Mutating a minibinder against a phosphatase domain

The target was the phosphotyrosine protein phosphatase I domain-containing protein from Candidatus Uhrbacteria bacterium.

Target sequence: MGMKILTMCAFGKNRSRYLAEYLEKKGYDTDFAGVCQDHDEVQEKIDVADVIIAVHPDIKEQLQLWYDVKQKMIIGLNVEDRPEVVLPEGKTLDGEAWGDFQEKEVYPKLIKDIEERLK

Starting binder sequence: NDEEMMEKLKEAYKQLKEKVKETGGNKEVRELHQELMVGMFFWMRALKEGDEKAKKEIIKKLKEIFKKKEKILKQ

Computed backbone of the complex, before any changes:
């Protein structure tokens, strides 16, 4: 009856988790995973999902390479989480600064991108 | 070359996936399968970004994974 959404990133710890929690607060039935987590556990989550949201084109590609996604709808976002890719001059961050970058730069872009797709 | 490596990665993925099924989800085999998926992820990203240094370092890790795979498949 209700649509089940699976959000996916590389390791299932940051981008996909944040996005799933956001969508859950908006009333969606959600779960999250990473393409590099245990294959059979991820496949089980894919099997019960109706829609998969891949946060980056690399995630969408690996999802389609390594998993049986059948006829499921896959929404592809383009949200990079590496400071050294996003910030000028390849600046790296660690610790609290890295977390701050996620909160201020990465997560807002996830939200903006998914809201545009849900309209 | 990169095309040969991609074919080796896809074959190794298939072999380990089948071995996981054959062994009923043996932990060692599942962990190696996951190591391969992590390696494929970083290698493919290095390819797309043209990062030859990262690509070479990741190939070293992938070769270690291939050796472990051969050992497991012969069991």
């Amino acid at each position: 009856m209700g649509m089940k959404i699976l959000t996916m990133c590389a390791f299932g710890k940051n981008r996909s988790r944040y996005l799933a929690e956001y969508l859950e607060k908006k009333g969606y039935d959600t779960d999250f995973a990473g393409v590099c987590q245990d294959h059979d556990e991820v496949q089980e989550k894919i099997d019960v999902a109706d829609v998969i949201i891949a946060v980056h084109p690399d995630i969408k590609e690996q999802l389609q390479l390594w998993y049986d996604v059948k006829q499921k709808m896959i929404i592809g976002l383009n949200v990079e989480d590496r400071p050294e890719v996003v910030l000028p001059e390849g600046k790296t961050l660690d610790g609290e600064a890295w977390g701050d970058f996620q909160e201020k730069e990465v997560y807002p872009k996830l939200i903006k991108d998914i809201e545009e797709r849900l309209k | 070359n990169d095309e040969e490596m991609m074919e080796k990665l896809k074959e190794a993925y298939k072999q380990l996936k089948e071995k996981v099924k054959e062994t009923g989800g043996n932990k060692e085999v599942r962990e190696l399968h996951q190591e391969l998926m992590v390696g494929m992820f970083f290698w493919m990203r290095a390819l797309k970004e043209g990062d030859e240094k990262a690509k070479k370092e990741i190939i070293k890790k992938l070769k270690e994974i291939f050796k472990k795979k051969e050992k497991i498949l012969k069991q």

All structures and outcomes described here came from computation, and none was measured in the laboratory.

Trial 1 made the mutation M37L in the binder's second helix and gave a far poorer predicted binder. M37 had rested against the target's H39, W66 and Y67, whereas the leucine variant could not be placed reliably on the target. Branched leucine may have fitted badly where flexible methionine could adapt. The starting design remained the template, the best design so far.

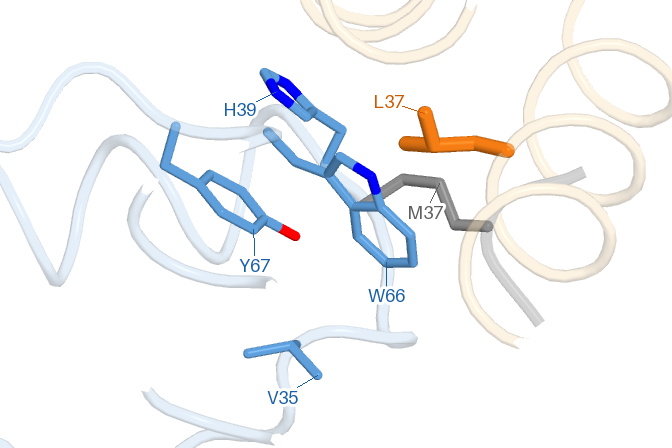
M37L laid onto the earlier design's pose, with the old side chain gray, the new one orange and target residues V35, H39, W66 and Y67 blue. Throughout, dashed lines are the polar contacts of just the one model drawn; only those that persist from model to model count as bonds in the text.

In trial 2, I65V in the third helix left predicted binding about the same. Neither isoleucine nor the smaller valine made steady contact with the target, and the template was unchanged.

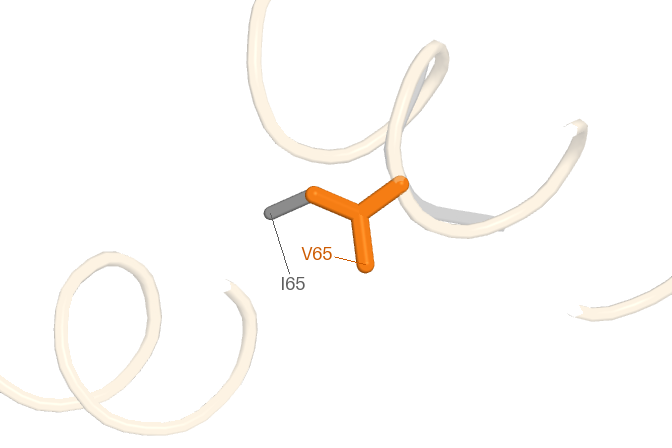
I65V, with no target residue close enough to draw.

Trial 3 introduced M40A in the second helix, and the design became far more likely to bind, by the model. Methionine had packed against the target's W66, while alanine only grazed W66 and Q62. The binder's M37 also lost contact with target H39. Improvement despite less contact suggests that the long side chain had crowded the bulky tryptophan. This variant became the template.

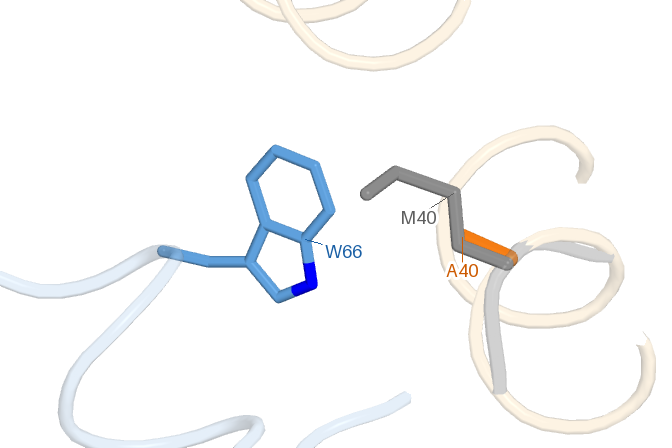
M40A beside the target's W66.

K8R, in the first helix, made no appreciable difference to the prediction in trial 4. Both side chains were positive and neither engaged the target consistently, so K8 stayed.

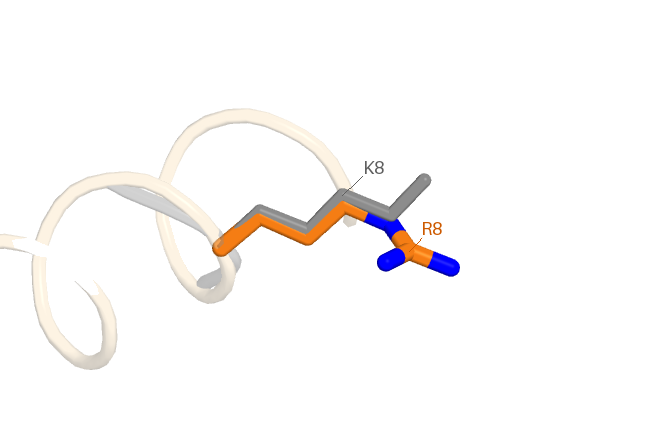
K8R, with no target residue near enough to show.

Trial 5 tested K67A in the third helix and produced a comparable predicted binder. The lysine had no lasting target contact to lose, and alanine added none. The mutation was not kept.

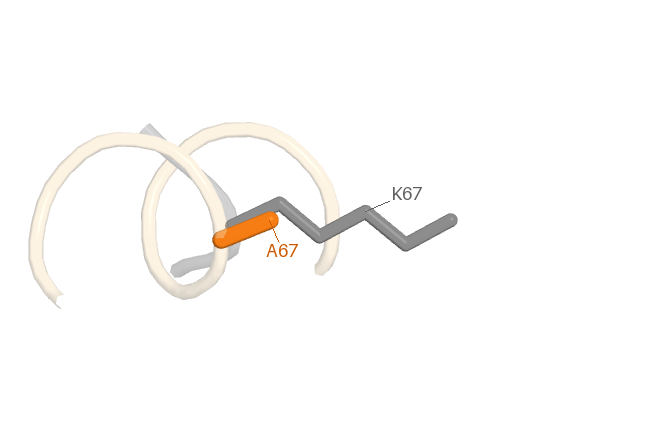
K67A, with no target residue within drawing range.

With H33Q in the second helix, the design in trial 6 was about as likely to bind, by the model. Glutamine lay against the target's H39 just as histidine had, suggesting that this contact did not require a ring. The template retained H33.

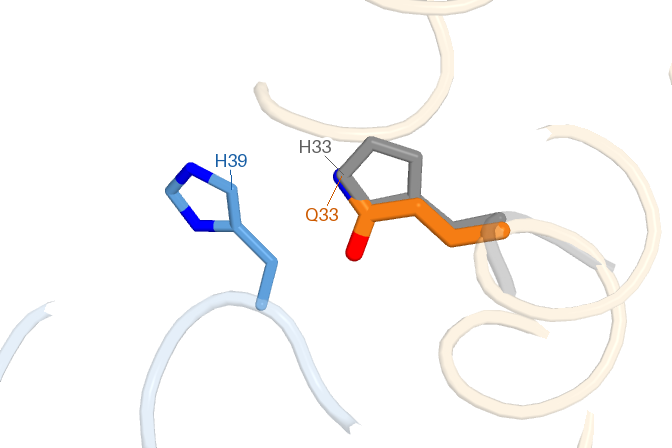
H33Q next to the target's H39.

Trial 7, R30Y in the second helix, yielded a much poorer predicted binder. Arginine had formed a salt bridge with the target's D38, and with tyrosine the model found no dependable binding arrangement. The loss of the positive charge opposite the aspartate was a likely cause, and the mutation was dropped.

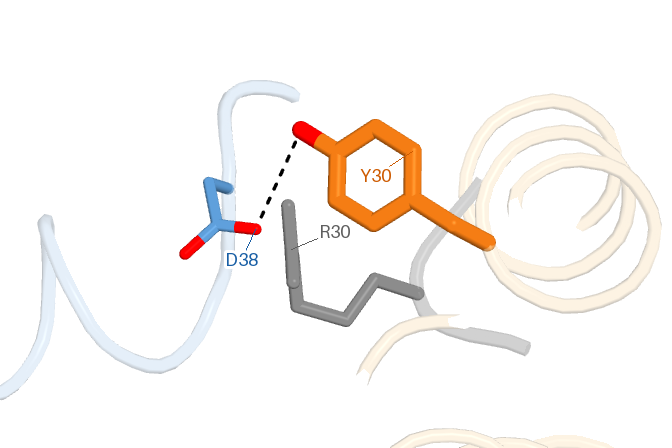
R30Y with the target's D38.

In trial 8, V38P made the design far less likely to bind, by the model. Valine had touched the target's F11 and C36, but the proline variant had no convincing docked position. Proline lacks the backbone hydrogen used in helical hydrogen bonds, so it may have distorted the second helix. V38 stayed.

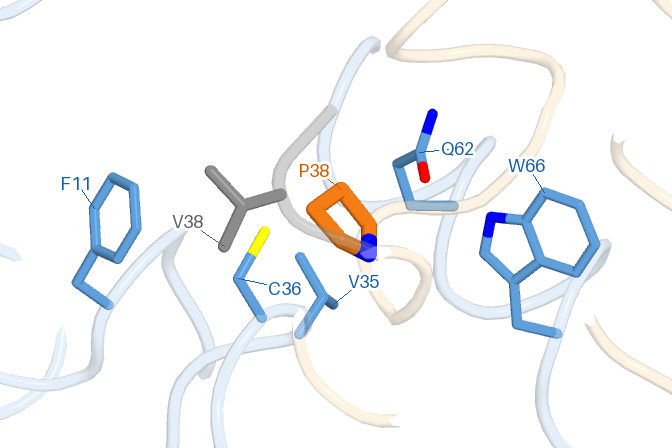
V38P laid onto the earlier design's pose, among target residues F11, V35, C36, Q62 and W66.

Trial 9 made E49D in the second helix, with essentially no change in predicted binding. The shorter aspartate preserved glutamate's salt bridge to the target's R82, although the binder's F41 lost contact with target I59. Charge seemed to matter more than length here. The template kept E49.

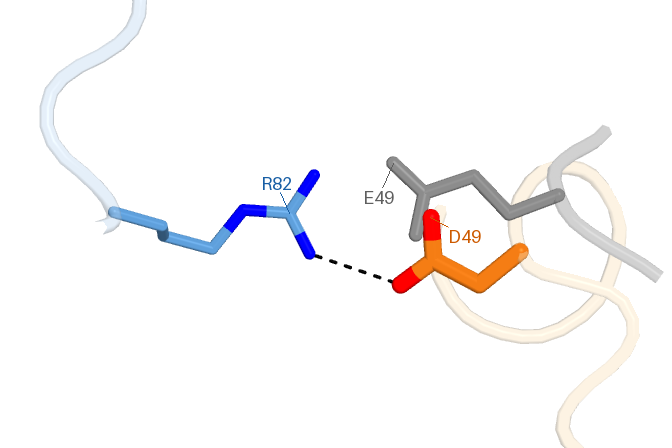
E49D beside the target's R82.

A40G, in trial 10, gave neither a better nor a poorer predicted binder. Alanine had brushed the target's Q62 and W66, and glycine brushed only Q62. This fitted the idea that position 40 mainly needed to leave room. Alanine was retained.

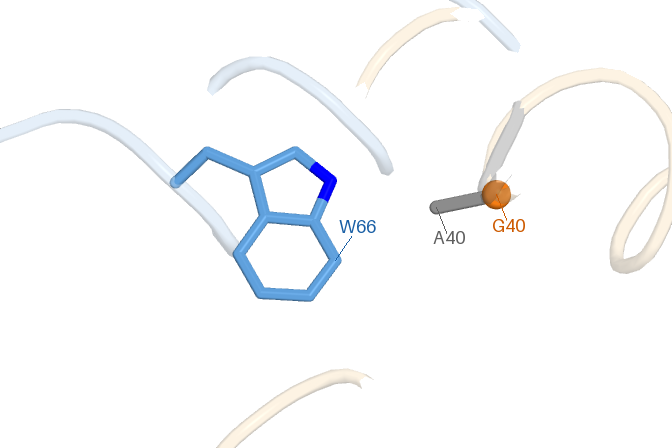
A40G near the target's W66.

Trial 11 applied M37L to the template carrying A40, and the result was a better predicted binder. Methionine had contacted the target's W66 and Y67, whereas leucine contacted H39 and W66. The binder's A40 now settled against target W66, while its V38 lost contact with target F11. Only position 40 distinguished this variant from that of trial 1, so the effect of leucine depended on its neighbor one helical turn away. Alanine plausibly freed the space that leucine needed. The double mutant became the template.

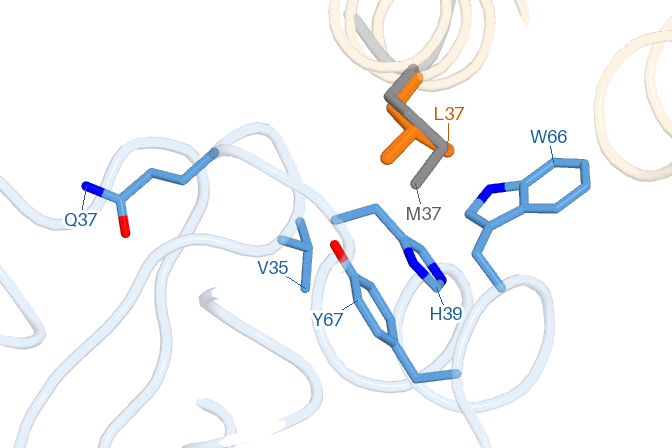
M37L among target residues V35, Q37, H39, W66 and Y67.

In trial 12, M44L in the second helix left the design less likely to bind, by the model. Methionine had lain along the target's E61 and L65, while leucine only skimmed these and Q62. The shorter, branched side chain probably lacked the reach, and it was not adopted.

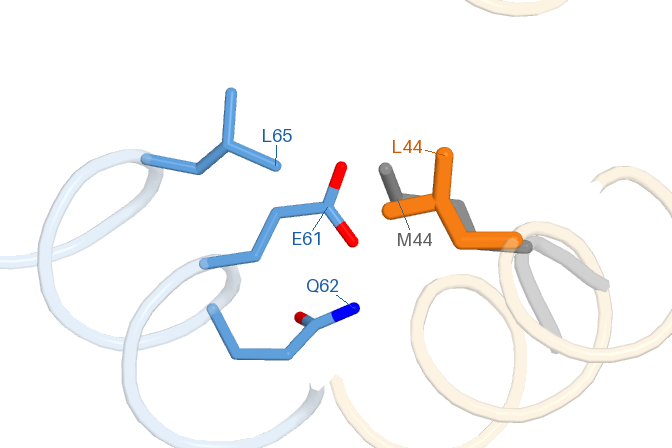
M44L with the target's E61, Q62 and L65.

Trial 13 introduced R45H in the second helix and gave a far poorer predicted binder. Arginine had packed against the target's R82 despite their like charges. Histidine kept the packing and added a hydrogen bond, but the binder's E49 lost its salt bridge to R82. That loss may have contributed to the decline, and R45 stayed.

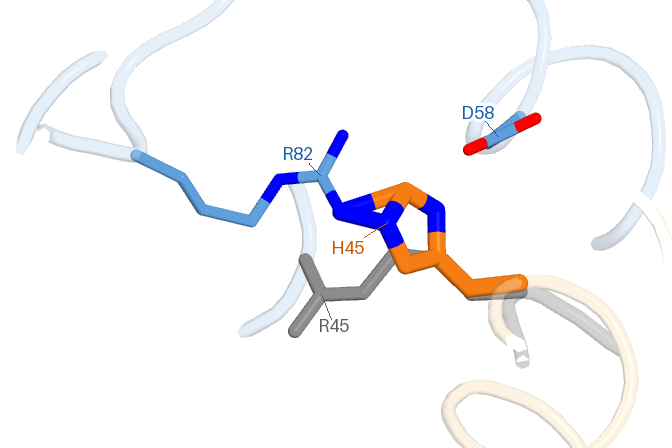
R45H near the target's D58 and R82.

By the model, M44E made binding much less likely in trial 14. Methionine's packing against the target's E61 and L65 disappeared, and glutamate brought a negative charge close to E61. Repulsion on top of lost packing would explain why it fared worse than leucine. The template kept M44.

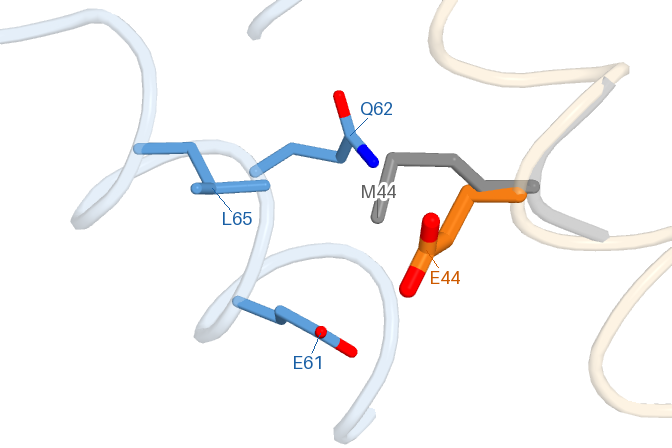
M44E alongside target residues E61, Q62 and L65.

Trial 15 tested H33F, and predicted binding held about level. Phenylalanine took over histidine's contact with the target's H39, and the binder's K17 also came to touch that residue. Position 33 thus appeared to accept both polar and nonpolar side chains. The mutation was not carried forward.

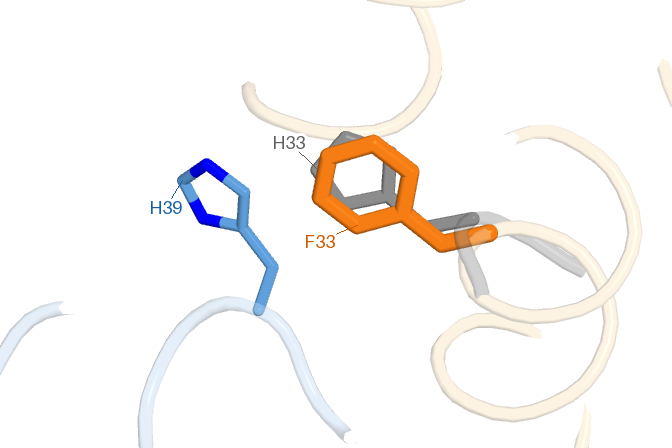
H33F beside the target's H39.

In trial 16, E49R produced a poorer predicted binder. The salt bridge to the target's R82 gave way to two neighboring positive charges, and the binder's A40 lost its packing against target W66. Together with the tolerated aspartate, this pointed to a preference for an acid at position 49. E49 was retained.

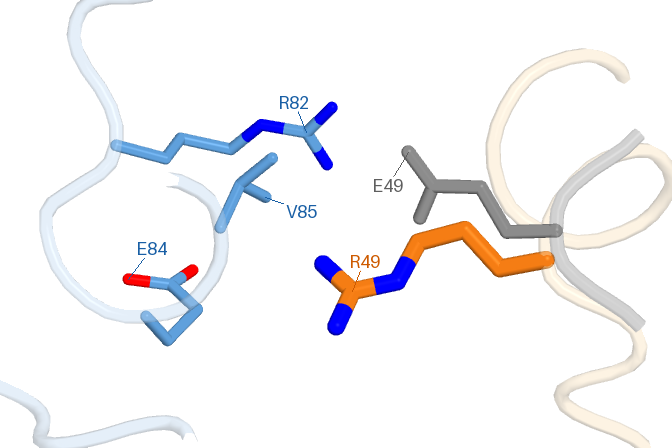
E49R with target residues R82, E84 and V85.

K10E in the first helix made the design in trial 17 far less likely to bind, by the model. In the template, lysine leaned on the target's W66, but the glutamate variant could not be positioned with confidence. An aromatic ring generally suits a nearby positive side chain better than a negative one, though this contact alone may not explain so large a drop. K10 stayed.

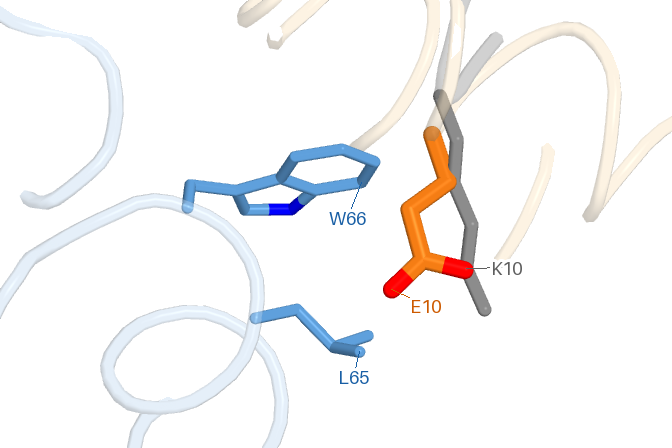
K10E near the target's L65 and W66.

Trial 18 made R30G, which resulted in a much poorer predicted binder. Glycine lost the salt bridge to the target's D38 and formed no stable contact of its own, although the binder's V38 regained target F11. Since both a large and a tiny uncharged replacement had fared badly, the missing charge pair was the likeliest explanation. The mutation was discarded.

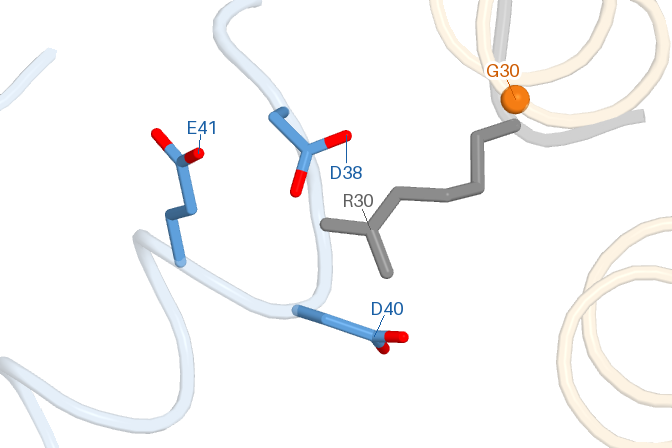
R30G with the target's D38, D40 and E41.

The best design overall was the template from trial 11, carrying M40A and M37L. It was a far better predicted binder than the starting design, and its interface was modelled with confidence.

Final binder sequence: NDEEMMEKLKEAYKQLKEKVKETGGNKEVRELHQELLVGAFFWMRALKEGDEKAKKEIIKKLKEIFKKKEKILKQ

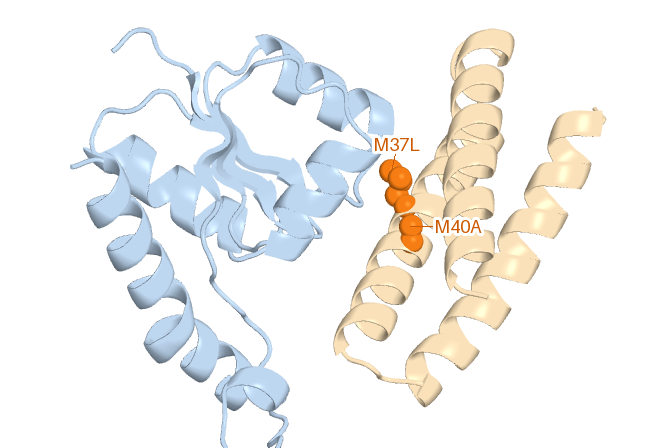
The whole final complex, with the target pale blue, the binder pale orange and the side chains that differ from the start as orange spheres.

Against this target, the predictions favored a second helix that fitted around the target's W66 without crowding it. That meant a small residue at binder position 40 and, only with that room available, leucine at 37. They also favored lysine at 10 beside the same tryptophan, methionine at 44 against target E61 and L65, arginine at 30 for target D38, and arginine at 45 with an acid at 49 for target R82. Binder position 33 was permissive, and the mutations at 8, 65 and 67, away from the interface, made little difference.

Other binder residues contributed to the modelled interface but were never mutated. Y13 hydrogen-bonded to target H39 and the W66 backbone, and Q34 to the target's C36 backbone. F41 and F42 supplied aromatic packing around target A10 and F11, and K48 paired with target D58 and E61.

The predictions disfavored removing the binder's positive charge at 30, reversing the charge at 10 or 49, and placing proline at 38, leucine or glutamate at 44, or histidine at 45.